The surface this nanobody covers is a patch of strands and loops on a large secreted protein from Mycobacteriaceae. The source of every structure and binding verdict here is a computed prediction, not a measurement.

Target: MRTLLALTAAVLAVSTAPAASAETAVLPERPGGAGVVFTDNPAIVDPLPMRAESFSRVADDRAVAVHFTTGTPQCYGVHATVAETPETVTVDLRSGTLPEAVGQACILIAVAGTVDVPLQNPLGARQVLTAF

Starting nanobody: QVQLVESGGGLVQPGGSLRLSCAASRSISSFYLVGWYRQAPGKERESVASHYSGDNIDYADSVKGRFTISRDNAKNTVYLQMNSLKPEDTAVYYCTTLYMRGGQVSWGQGTQVTVSS

Numbering runs sequentially along each chain, not by an antibody scheme. Residues belong to the binder unless marked as the target's. Each variant is built on and compared with the reference, the best design so far.

Q: What does L98V do in CDR3?

A: Predicted binding is reduced. Leu98 rests against the target's Tyr76 and Leu108, whereas the valine variant has no reliable pose. The shorter side chain may not span those two hydrophobic partners.

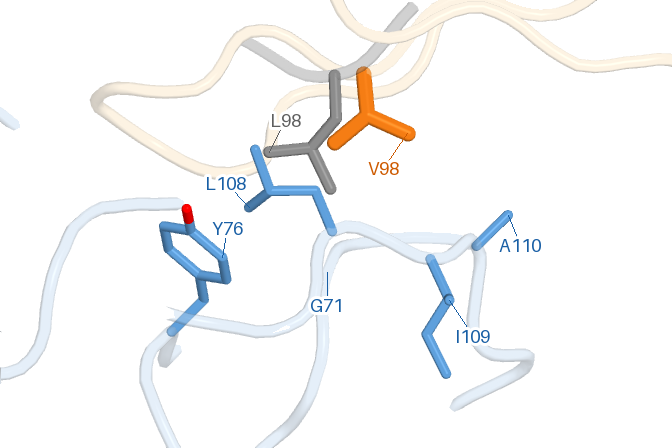
L98V near the target's Tyr76 and Leu108, with the old side chain gray, the new one orange and target residues blue. In every panel, a dashed line is a polar contact in that particular model; some don't hold up in repeat predictions, and the text doesn't count them.

Q: How about G35M+G103N, in CDR1 and CDR3?

A: This variant is inferior by the score. Gly35 grazes the target's Leu108, and the Gly103 backbone hydrogen-bonds to the target's Thr70 and Gly71. With both enlarged, the placement becomes uncertain; either swap could be responsible.

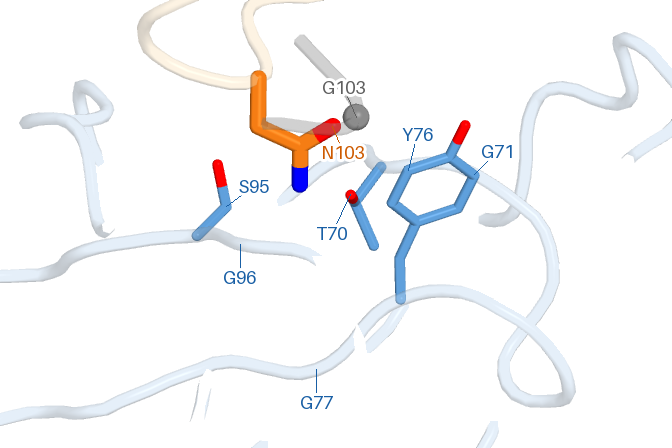
G103N overlaid on the reference pose, near the target's Thr70 and Gly71.

Q: What follows from Y52F+G102E, in CDR2 and CDR3?

A: The pair is expected to hurt. Tyr52 lies against the target's Ile107, while Gly102 makes backbone hydrogen bonds to the target's Ser95 and Gly96. No dependable pose emerges, so we cannot separate the lost hydroxyl from the added bulk and charge.

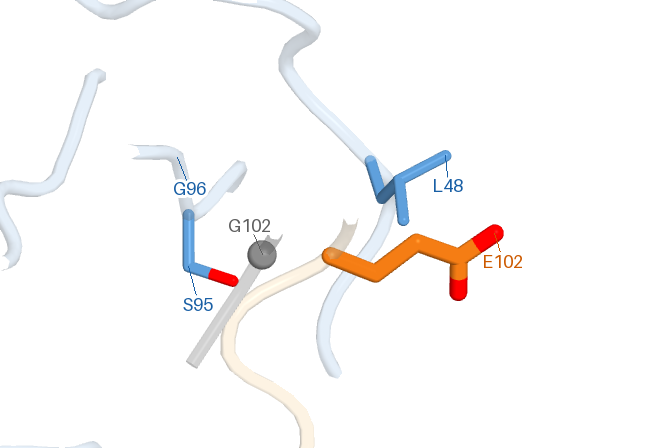
G102E overlaid on the reference pose, near the target's Leu48, Ser95 and Gly96.

Q: And G102L by itself?

A: Predicted binding is reduced, and the model cannot place the binder with confidence. Leucine may be too bulky where the backbone approaches the target's Ser95 and Gly96.

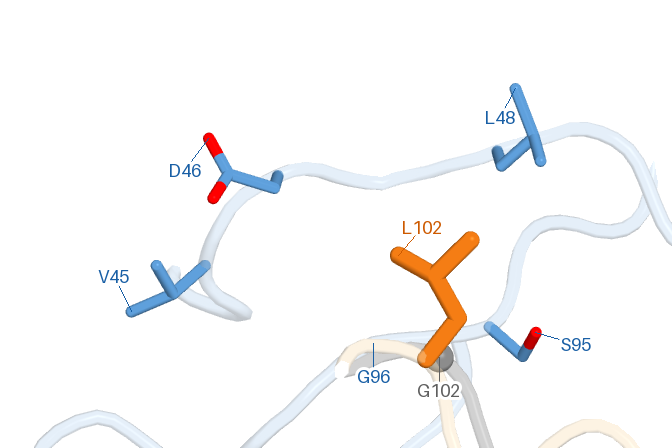
G102L near the target's Leu48, Ser95 and Gly96.

Q: What happens one residue along, with G103L?

A: It is predicted to be damaging. Glycine brings its backbone up to the target's Thr70 and Gly71, an approach leucine plausibly obstructs, although no trustworthy pose is available to show it.

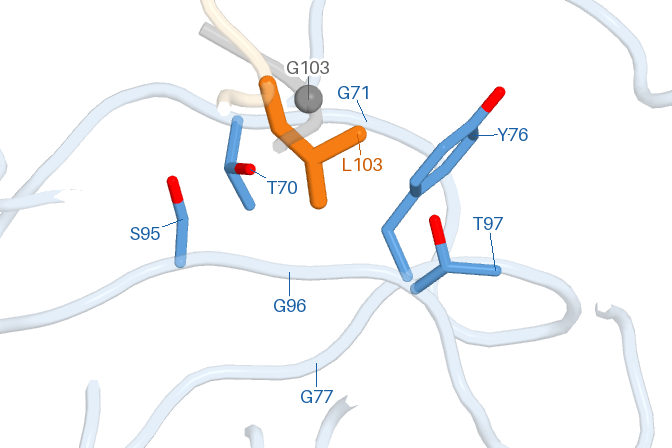
G103L near the target's Thr70, Gly71 and Tyr76.

Q: How does L98M compare?

A: It is superior by the score and becomes the reference. Met98 keeps the contacts with the target's Tyr76 and Leu108 and also reaches the target's Gly71, perhaps because its side chain is longer and more flexible. Elsewhere, Leu33 gains contact with the target's Ile107, and His51 forms a backbone hydrogen bond with the target's Leu108. Gly103 loses its bond to the target's Gly71.

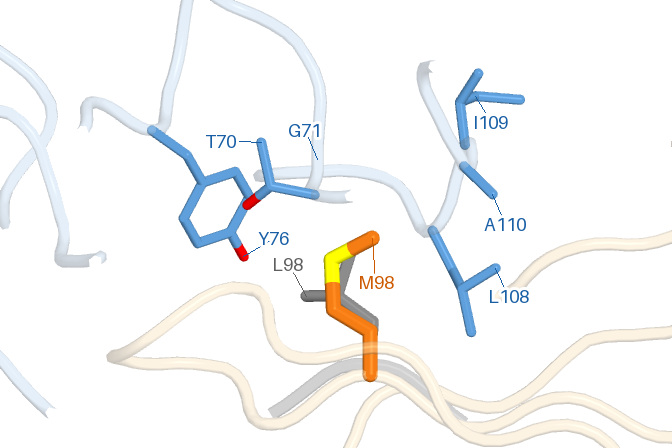
L98M near the target's Gly71, Tyr76 and Leu108.

Q: With Met98 in place, what does G103D do?

A: Predicted binding is sharply reduced. Gly103 still hydrogen-bonds to the target's Thr70 in the reference, but the aspartate variant has no credible pose. Crowding and the cost of burying a charge are both possible reasons.

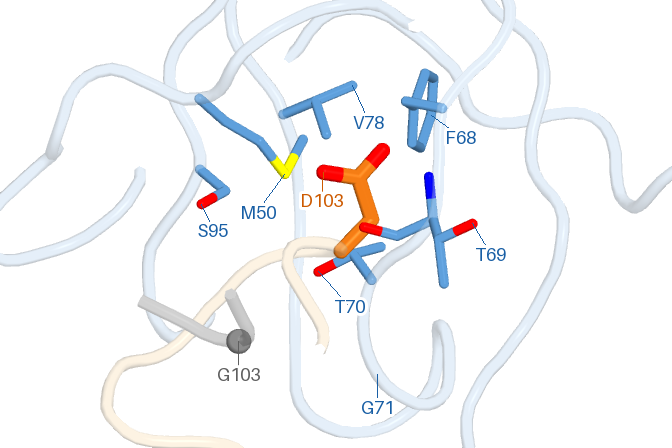
G103D overlaid on the reference pose, near the target's Thr69, Thr70 and Gly71.

Q: Consider L33N+T97V, in CDR1 and CDR3. What is the result?

A: The variant is far inferior by the score, with an unresolved pose. Leu33 covers the target's Ile107 and Leu108, while Thr97 only brushes the latter. Polar asparagine may suit that greasy surface poorly, but neither swap is tested alone.

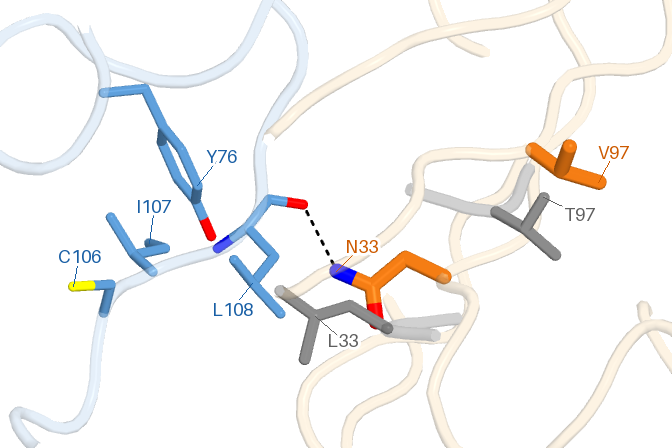
L33N+T97V near the target's Tyr76, Ile107 and Leu108.

Q: What about M98P?

A: It is expected to hurt badly. Met98 touches the target's Gly71, Tyr76 and Leu108; with proline, no convincing pose remains. Like valine, proline probably lacks the reach, and it also constrains the backbone.

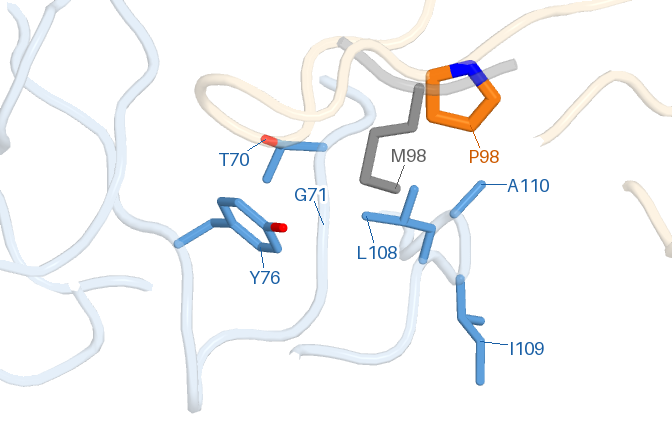
M98P near the target's Gly71, Tyr76 and Leu108.

Q: How does Y99L+G103P fare?

A: It is predicted to be severely damaging, and its placement is uncertain. The swaps remove the Tyr99 ring from the target's Leu48 and stiffen the backbone that bonds to the target's Thr70. Other swaps at 103 make proline a suspect, without clearing Leu99.

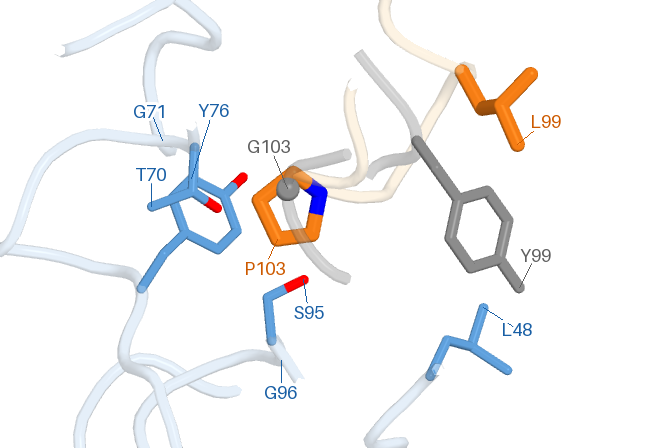
Y99L+G103P near the target's Leu48, Thr70 and Gly71.

Q: What comes of L33S+G35A, both in CDR1?

A: Predicted binding is essentially unchanged, and the reference stays. Neither new residue keeps a stable contact, so Leu33's hold on the target's Ile107 and Leu108 is gone, and the pose shifts. Tyr37 loses its hydrogen bond to the target's Ala110, and Ser50 its bond and packing with the target's Leu108.

New contacts may compensate: Arg45 forms a salt bridge with the target's Glu53, Tyr52 meets the target's Leu108, and Met98 reaches the target's Ala110.

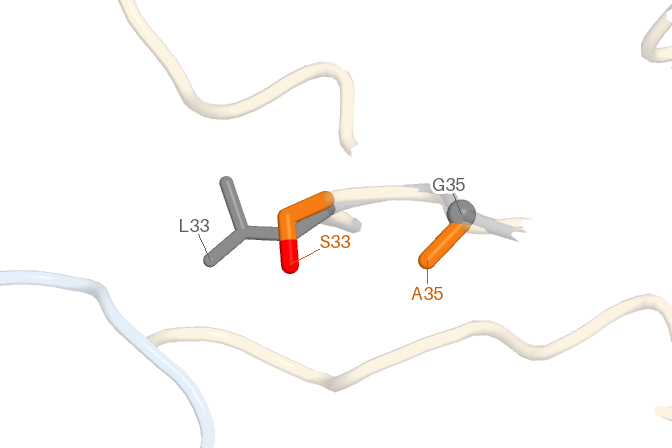
L33S+G35A with the old binder overlaid on the new pose, and no target residue close enough to draw.

Q: What is the effect of S50D+Y99F, in CDR2 and CDR3?

A: Predicted binding is reduced, with no reliable pose. Ser50 nestles against the target's Ile107 and Leu108 and hydrogen-bonds to the latter's backbone, a setting that may disfavor a charge. Tyr99, beside the target's Leu48, also loses its hydroxyl, so the cause stays open.

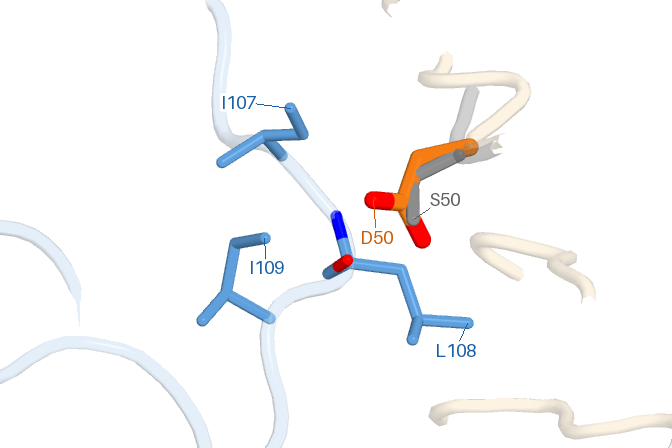
S50D overlaid on the reference pose, near the target's Ile107, Leu108 and Ile109.

Q: And M100R, in CDR3?

A: It is predicted to be advantageous, and Arg100 joins Met98 in the reference. Both methionine and arginine hydrogen-bond to the target's Tyr76 through their backbone, so the contacts do not explain the gain.

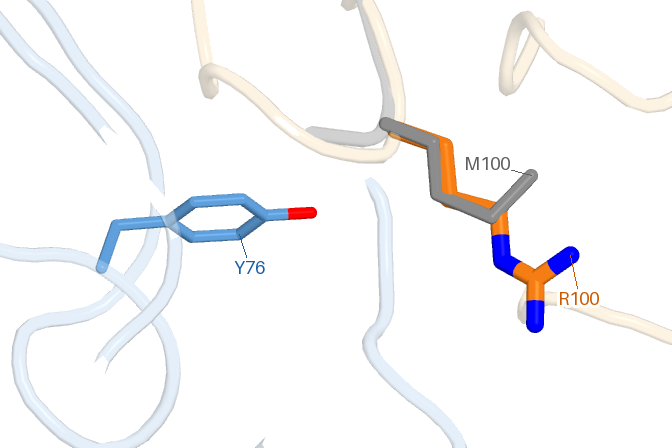
M100R beside the target's Tyr76.

Q: What does G103A do?

A: Predicted binding is greatly reduced. Just one methyl group, added where the backbone bonds to the target's Thr70, leaves the pose in doubt. The position may have no spare room, or may need a backbone shape that only glycine readily adopts.

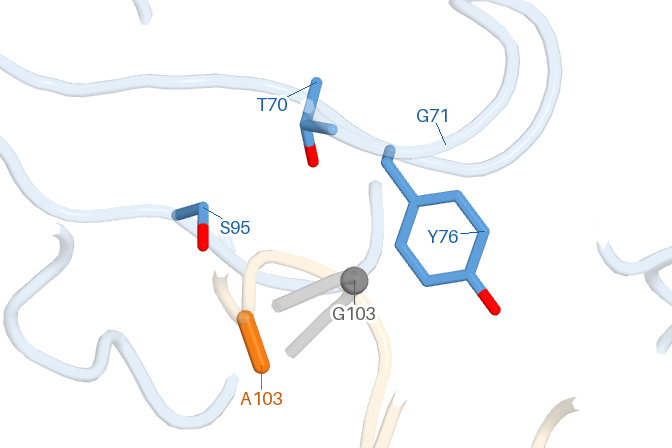
G103A overlaid on the reference pose, near the target's Thr70 and Gly71.

Q: How does D58F fare in CDR2?

A: It is far inferior by the score. Asp58 only skims the target's Ile107, and the phenylalanine variant yields no dependable pose. A rigid ring may not fit this edge, even beside a hydrophobic partner.

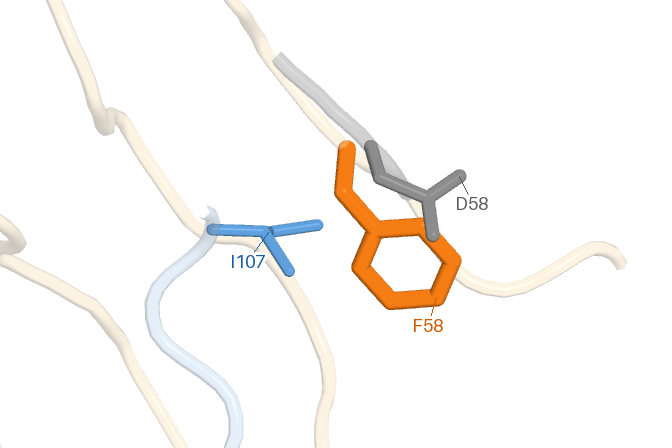
D58F overlaid on the reference pose, beside the target's Ile107.

Q: What about Y52F+G102D?

A: It is expected to hurt considerably. Phe52 stays against the target's Ile107. Asp102 trades glycine's bonds to the target's Ser95 and Gly96 for a backbone bond to the target's Thr70 and contact with the target's Leu48.

Met98, Gly103 and Gln104 gain contacts with the target's Ile109, Gly71 and Pro49, respectively. However, Leu33 and Ser50 lose the target's Ile107, and Ser50 its bond to the target's Leu108. Those losses, or a charge beside a leucine, may outweigh the gains; neither swap is isolated.

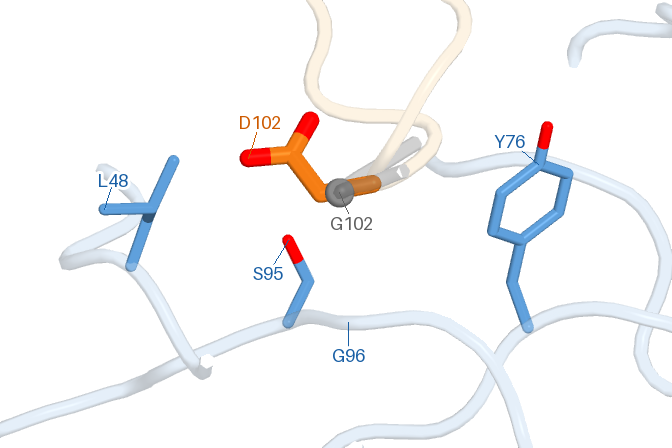
G102D near the target's Leu48, Ser95 and Gly96.

Q: What does D58E+G102A give?

A: Predicted binding is improved, making this the reference. The longer Glu58 settles against the target's Ile107. Ala102 touches the target's Leu48 and keeps the backbone bond to the target's Ser95, though not to Gly96. Gly103 regains its bond to the target's Gly71, and Gln104 hydrogen-bonds to the backbone of the target's Pro49. Small extensions may fit where larger ones do not, but neither swap earns the credit alone.

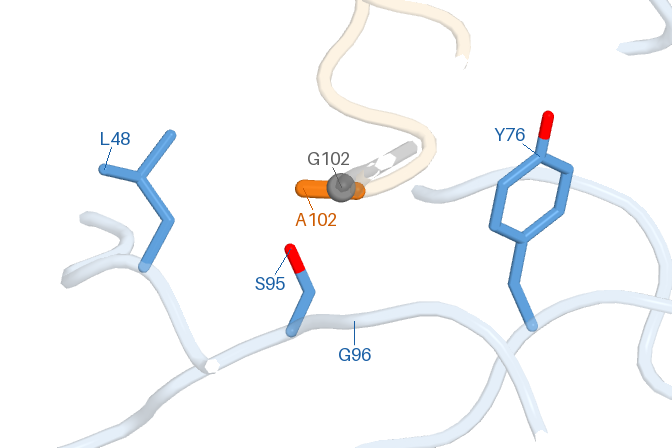
G102A near the target's Leu48, Ser95 and Gly96.

The best design overall carries D58E+L98M+M100R+G102A. It is far superior to the start by the score, and its predicted interface is moderately confident.

Final nanobody: QVQLVESGGGLVQPGGSLRLSCAASRSISSFYLVGWYRQAPGKERESVASHYSGDNIEYADSVKGRFTISRDNAKNTVYLQMNSLKPEDTAVYYCTTMYRRAGQVSWGQGTQVTVSS

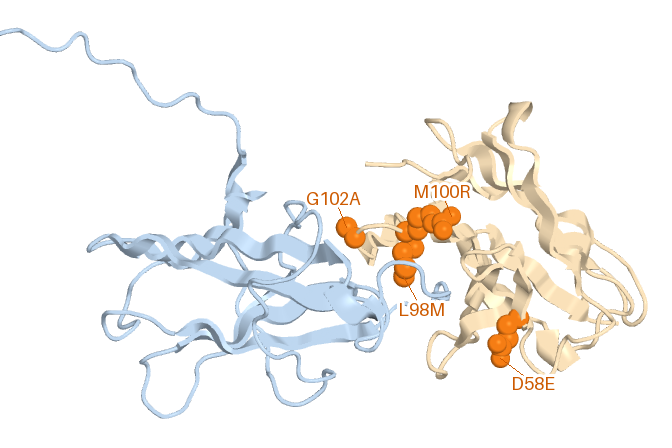
The final complex, with the target pale blue, the binder pale orange and the side chains from D58E+L98M+M100R+G102A as orange spheres.

What does this target want? The predictions favor a CDR3 whose backbone, from 100 to 103, hydrogen-bonds to the target's Tyr76, Thr97, Ser95, Thr70 and Gly71. That means glycine at 103, a small residue at 102, and arginine over methionine at 100. Position 98 suits a long, flexible hydrophobic side chain reaching the target's Tyr76 and Leu108.

Around the target's Ile107 and Leu108, the best design has Leu33, Ser50, Tyr52 and Glu58, with Glu58 supported only alongside Ala102. Tyr99 and Ala102 cover the target's Leu48, Val105 and Trp107 meet the target's Ala110, and Arg101 forms a salt bridge with the target's Asp46.

The predictions argue against any side chain at 103, leucine at 102, valine or proline at 98, and phenylalanine at 58. Acidic residues at 50 or 102 also look unfavorable, though they appear only in paired swaps.